Designing a minibinder against a bacterial oxidoreductase

The target is an oxidoreductase from Pseudomonadota.

Target sequence: MLIDRNGLPTEDVWTYVAADVSDAANDGSAAGPVSRDTVLPLDAWLAADAQGVAPAGIRVQGHEDPERLAALLPKLALVVIEFPKTRDGRGFTLAKFLRDKWQFTGGIRAAGPLLPDQLAMLWACGFDSLLSPSNVPTARWREAALAAQVRAGRPRTLLARLTA

Starting binder sequence: MQEILDTALDLEFNIIDFKNSLYFFKDSKEEDSKEWFLREAKKAARKIVDEIELLIYLIIEEEKRQNQ

Folding the sequences together gives this model.
Amino acid sequence: MLIDRNGLPTEDVWTYVAADVSDAANDGSAAGPVSRDTVLPLDAWLAADAQGVAPAGIRVQGHEDPERLAALLPKLALVVIEFPKTRDGRGFTLAKFLRDKWQFTGGIRAAGPLLPDQLAMLWACGFDSLLSPSNVPTARWREAALAAQVRAGRPRTLLARLTA
Amino acid sequence: MQEILDTALDLEFNIIDFKNSLYFFKDSKEEDSKEWFLREAKKAARKIVDEIELLIYLIIEEEKRQNQ
């Protein structure tokens, strides 16, 4: 289920291709073109790009080489960053790089075993949506989004706290 | 109490950000990117110091409330 920046479920127009299809794409480059609103794993995306048919969505791991990904950004509308574990923080740093260093204005979407208490960090790093794990009730994301807004507004230093 | 817990959560995230900025700095081959990641690590380190200072103050204030 796709969760937007407000912590609300929203329609997902994207099609996500599994990694086993990337193996078939090596053999099945004749499998036909994918739509623009398709998310391919990195290797399959690069193969499609070499043939001039890359879609606008890509899925990468959080430890992906930032420079390699940055070079692809002009062709992308959506970057999905996969978190392999709940507390693997490399995806947060990658998202900051894309947003702040490279000024990417497309979507940055988190996927993996995400928890609602990570939502404030996701938004602070430049994510604007996430794919909810099936075991997380939808109401938890809305609660987390509201809490993240309150936390974003609080003082971050002793000086700010004393002068507020 | 909520303010203490929220600040502690932010501290945890900035420690993660610091560590991962250093990992990307170490692994990056492009000089501009290495400089960016090192600056991000410095920013994270500053935030960590600021949040520890704030936490100490907030804990002292909580102790005062408990003594009332």

The structures and binding effects described here may be plausible, but they are computed predictions, not measurements.

1. L54A is predicted to impair binding, so the starting design remains the incumbent. L54, on the binder's second helix, rests against target T157, L158 and R161, whereas alanine only grazes target R156. The methyl group is probably too short to reach this patch.

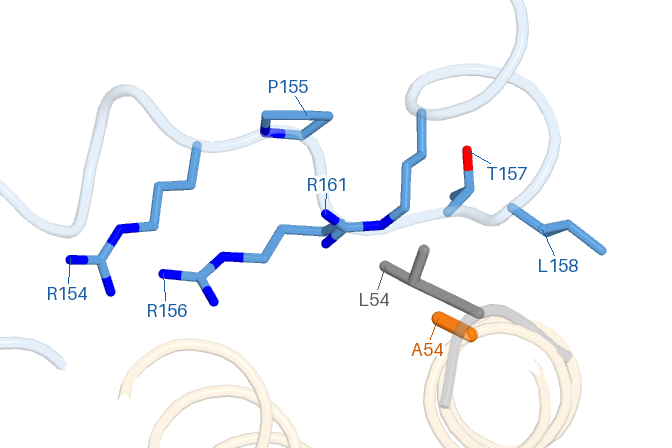
L54A beside target R156, T157, L158 and R161, with the old side chain gray, the new one orange and target residues blue. In every panel, a dashed line is a polar contact in that particular model; the discussion ignores those that don't recur across predictions.

2. With N20R, the modelled interaction gets weaker, and the mutation is dropped. N20, on the binder's first helix, hydrogen-bonds to the backbone of target G89 and lies against target R90. Arginine touches both but loses the hydrogen bond and brings its positive charge close to R90. Bulk and repulsion may each contribute.

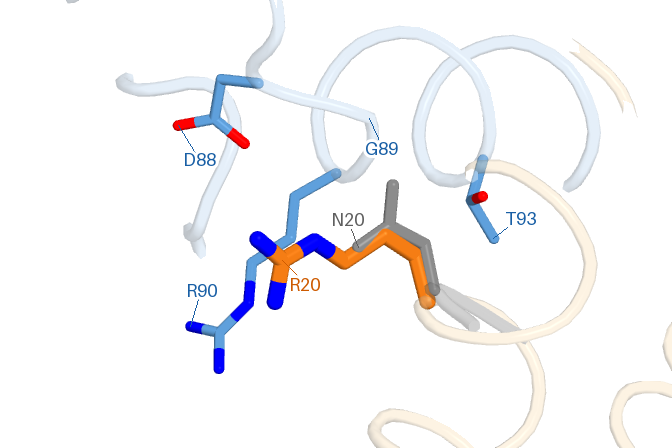
N20R with target D88, G89, R90 and T93.

3. N20S is far superior by the score and becomes the incumbent. Serine keeps the hydrogen bond to the target's G89 backbone and adds bonds to its R90 backbone and to T93. A shorter side chain seems to fit better here, although this trial cannot separate size from hydrogen bonding.

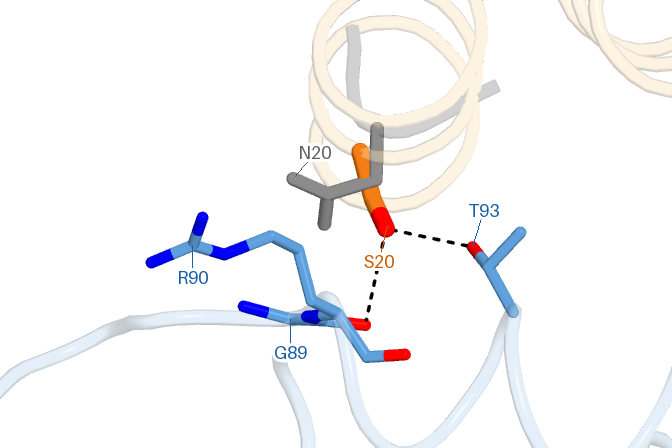
N20S with target G89, R90 and T93.

4. L54S leaves predicted binding about the same, and leucine stays. Serine gives up contact with target R156, T157 and L158, but still touches target R161 and hydrogen-bonds to it. Binder L58 also meets R161. Holding on to this arginine may explain why serine is tolerated where alanine was not.

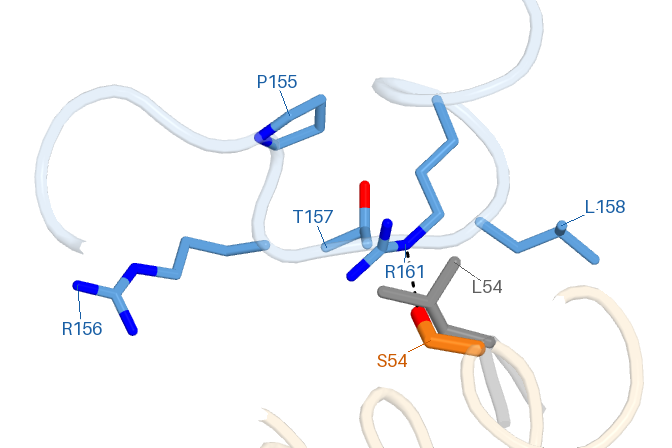
L54S beside the target stretch from P155 to L158, and R161.

5. The predicted effect of T7Q/F37V/D50Q is strongly negative, and the set is discarded. In the incumbent, binder T7 hydrogen-bonds to target R154, while on the second helix F37 covers target P66, T93 and F97 and D50 touches target T157. The variant cannot be placed reliably, so its contacts are unknown. Losing the aromatic ring is a plausible cause, but no mutation is isolated.

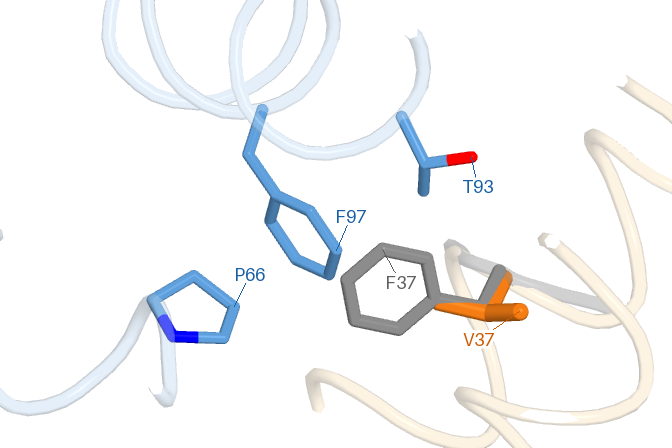
F37V with target P66, T93 and F97.

6. S20T/F24T/D27W, all on the first helix, is predicted to diminish binding greatly and is not kept. Binder S20 sits against target G89, R90 and T93, F24 spans target H63, P66, R90 and T93, and D27 has no stable partner. No dependable model of the new complex emerges. Crowding at position 20 or loss of the ring at 24 could be responsible.

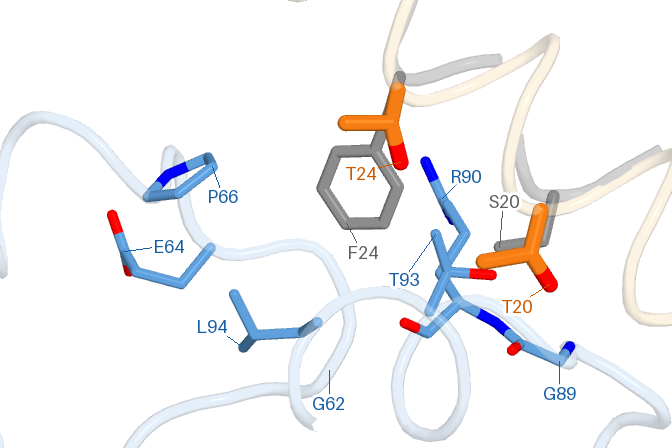
F24T and S20T, with the variant laid onto the earlier design's pose, near target P66, G89, R90 and T93.

7. D6P/F24R/E40A is about level by the score, so the incumbent stands. Binder R24 retains contact with target R90 and T93 and hydrogen-bonds to the target backbone at G62, E64 and R90. Binder P6 loses a backbone hydrogen bond to target R154, and A40 loses the salt bridge to target K96. Gains and losses may cancel.

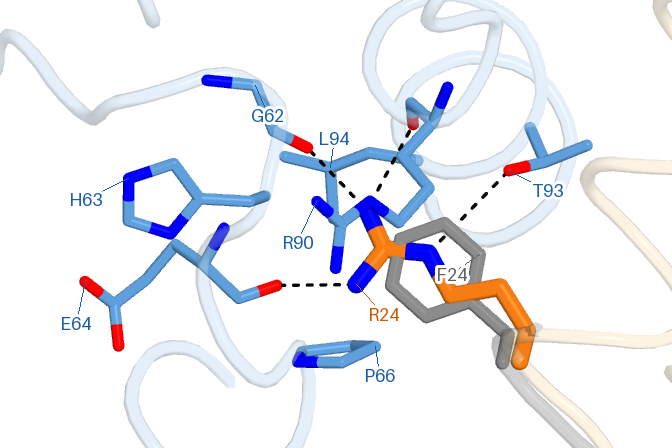
F24R among target G62, H63, E64, P66, R90 and T93.

8. Under S21T/F24Q/D32W, the modelled interaction gets much weaker, and the set is rejected. Binder position 21 only brushes target T93, before and after. Q24 trades the ring's broad packing for faint contact with target P66 and T93. On the second helix, W32 gains target E67, F97, K101 and W102, so added contacts are no guarantee of improvement. The loss at 24 is a likely but unproven cause.

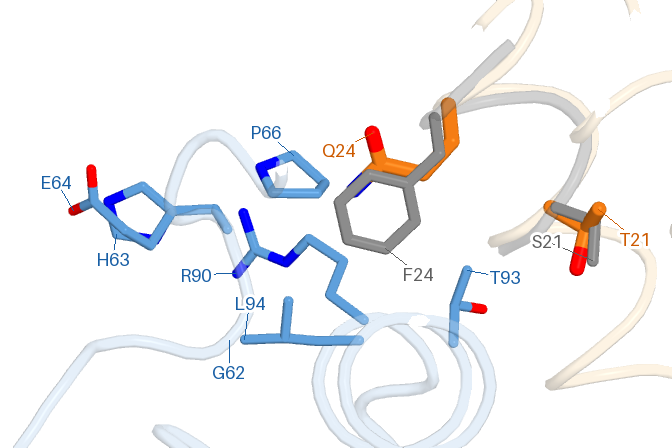
F24Q and S21T near target H63, P66, R90 and T93.

9. D17L is predicted to boost binding and joins N20S in the incumbent. This first-helix aspartate hydrogen-bonds to target T93 and forms a salt bridge with target K96. Leucine instead settles against target F92, M121 and C125. A nonpolar side chain probably suits these neighbours better than a charge, which is costly to remove from water.

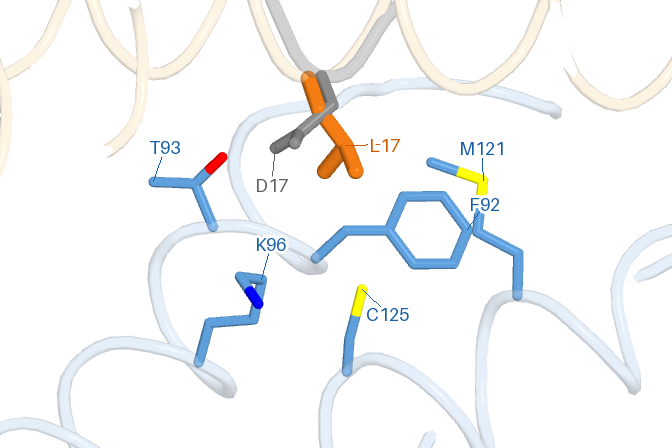
D17L with target F92, T93, K96, M121 and C125.

10. S20L is inferior by the score, so serine is retained. Leucine leans on target R90 and T93 but cannot make serine's hydrogen bonds to the target's G89 backbone and T93. Together with the arginine and asparagine results, this suggests a site with little room.

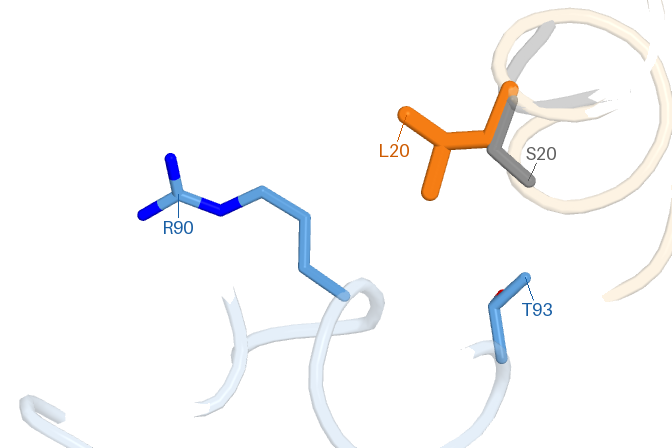
S20L beside target R90 and T93, with the old binder laid onto the new pose.

11. For S20G, the predicted effect is neutral, and the incumbent is unchanged. Glycine lacks serine's hydroxyl and makes only glancing contact with target G89, R90 and T93. Since removing the hydrogen bonds costs so little, smallness is probably the main virtue of serine here.

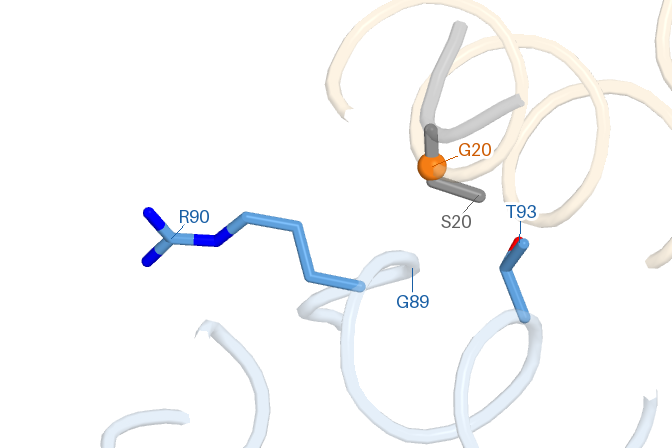
S20G with target G89, R90 and T93.

12. Y23D makes no clear difference to the modelled interaction and is not adopted. Both side chains reach from the first helix to target R90, and aspartate adds a salt bridge to it. Meanwhile, binder F24 loses target H63 and binder I16 loses target M121. These losses, or competition from water, may offset the charge pairing.

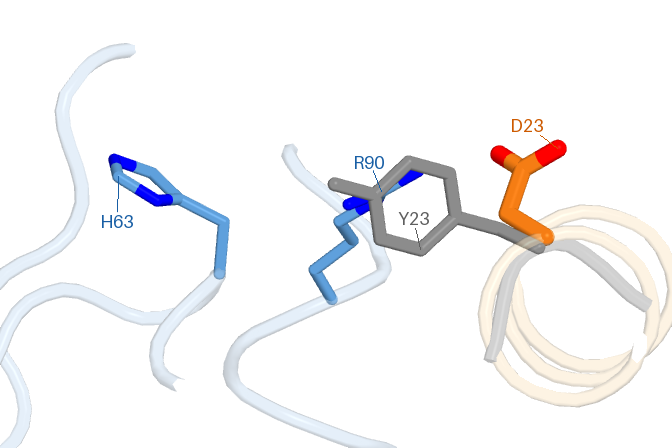
Y23D with target H63 and R90.

13. D6E/D50Q/L54F roughly ties with the incumbent by the score and is set aside. Binder E6 forms a salt bridge with target R154, and Q50 touches target T157 as aspartate did. F54 keeps leucine's contacts with target R156, T157 and R161 and adds L158. The patch appears to accept a larger side chain, again with R161 engaged.

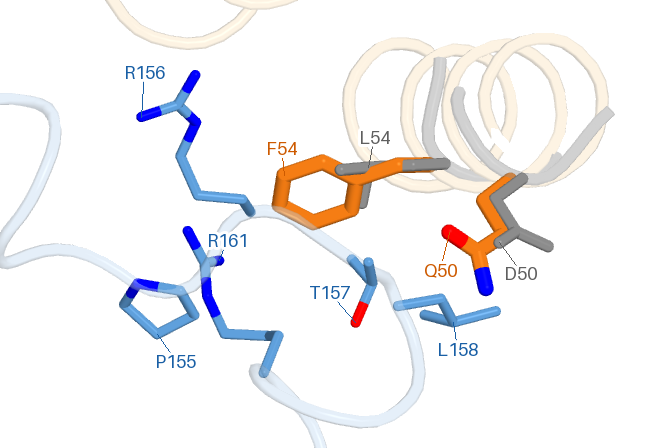
L54F and D50Q near target R156, T157, L158 and R161.

14. Predicted binding holds steady with L9A, which is not carried forward. On the first helix, leucine only skims target D117 and R151, and alanine still skims R151. This position seems peripheral, with little packing to lose.

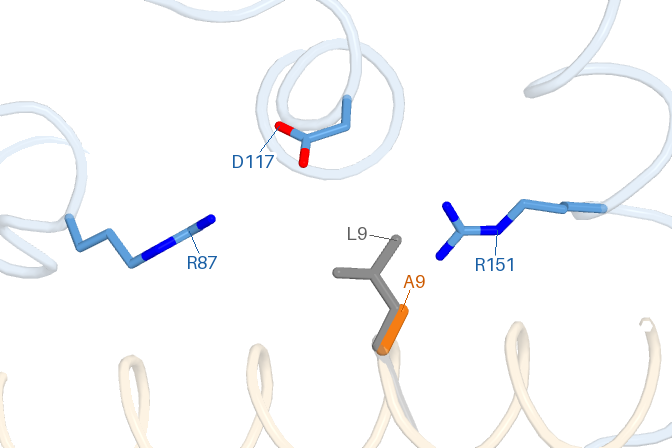
L9A with target R87, D117 and R151.

15. F24I has a negative predicted effect, and phenylalanine stays. Isoleucine keeps target P66 and T93 but loses H63 and R90, and binder Y23 also parts from R90. Hydrophobicity alone seems insufficient. Reach may matter more, since the arginine in trial 7 still met target R90 and the glutamine in trial 8 did not.

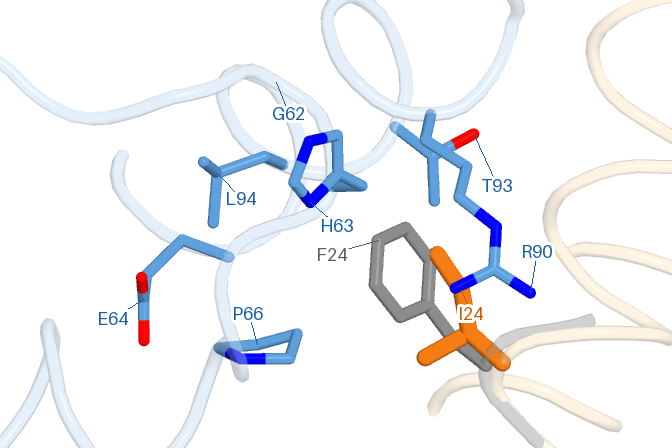
F24I among target H63, P66, R90 and T93.

16. Q2D/D10Q/E51Y leaves the modelled interaction about as strong as before, so the incumbent remains. Binder Q10 forfeits salt bridges to target R151 and R156, D2 makes faint contact with target R154, and Y51 lies more fully against target R156 than glutamate did. Either those bridges contribute little or the other changes compensate.

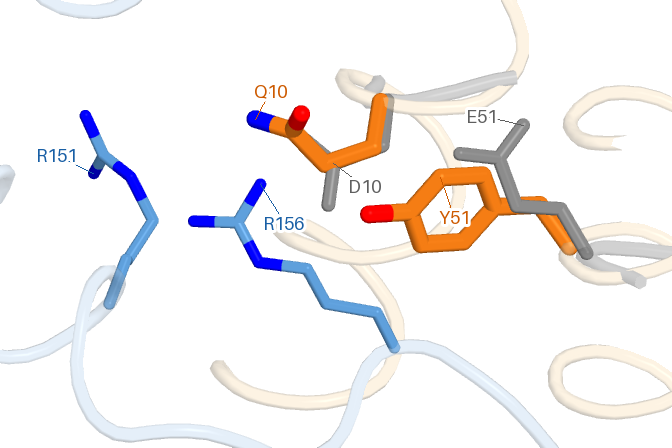
D10Q and E51Y with target R151 and R156.

17. F13H is neither superior nor inferior by the score and is passed over. Phenylalanine, on the first helix, contacts target D117, Q118 and M121, while histidine keeps only M121. Binder I16 and L17 lose packing too. The contacts do not explain why this is tolerated.

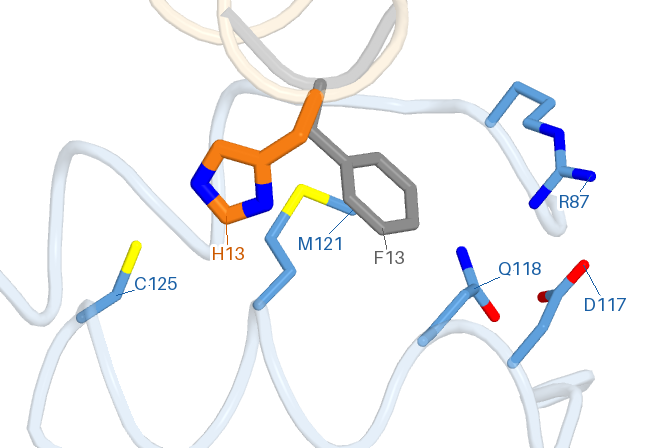
F13H near target D117, Q118, M121 and C125.

18. With W36F, predicted binding is essentially unchanged, and tryptophan is kept. Both rings lie between the binder's second helix and target K96, F97 and K101, and phenylalanine also meets target D100. The smaller aromatic apparently covers this surface adequately.

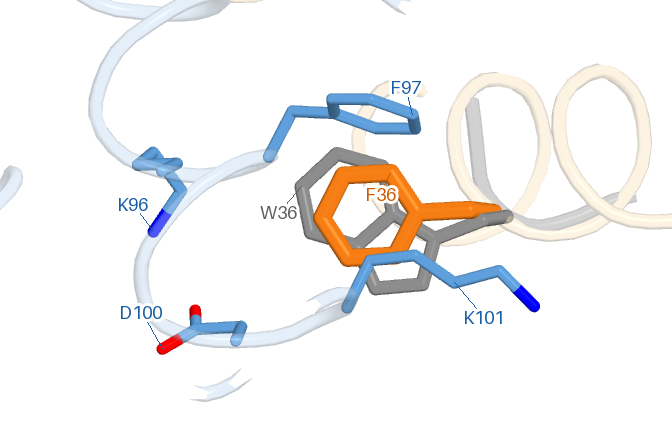
W36F with target K96, F97, D100 and K101.

19. I16M/D27R/E51N is predicted to improve binding and becomes the incumbent. On the first helix, M16 keeps target R87 and exchanges target M121 for G89. Binder position 27 still has no stable partner, and 51 still only grazes target R156. Binder F13 gains target F92 and C125, while binder L17 loses target M121 and C125. Flexible methionine may permit this repacking, but no single mutation can be credited.

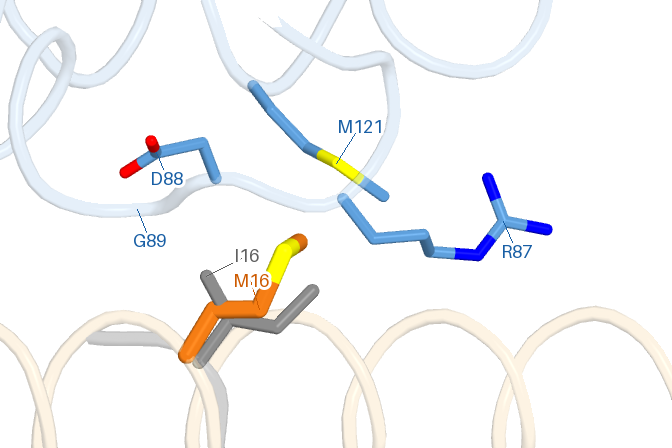
I16M with target R87, D88, G89 and M121.

The best design overall carries I16M/D17L/N20S/D27R/E51N. It is far superior to the start by the score, and its interface is modelled with confidence.

Final binder sequence: MQEILDTALDLEFNIMLFKSSLYFFKRSKEEDSKEWFLREAKKAARKIVDNIELLIYLIIEEEKRQNQ

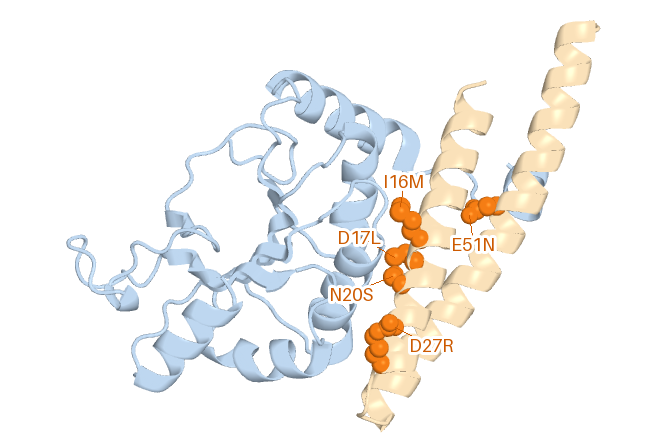
The whole final complex, with the target pale blue, the binder pale orange and side chains that differ from the start as orange spheres.

The predictions favor a small residue at binder position 20, against target G89, R90 and T93. Serine and glycine serve about equally, while asparagine, leucine and arginine are best avoided. At binder position 17 they prefer leucine to aspartate, near the nonpolar target patch of F92, M121 and C125 that binder F13 finally covers. Position 24 appears to need a side chain that reaches target R90, with phenylalanine preferred to the shorter, branched isoleucine. Methionine at 16 is supported only together with R27 and N51.

On the binder's second helix, either tryptophan or phenylalanine suits position 36, and F37 is prudent to keep, although it was changed only in combination. Position 54 fares best in the models when it engages target R161, by packing or hydrogen bonding, which alanine does not. Binder E3, D6, D10, E12 and E40 pair with the target's arginines and K96, yet several variants that add or remove salt bridges come out level. Overall, the predictions favor side chains of suitable size and shape over additional charge pairs.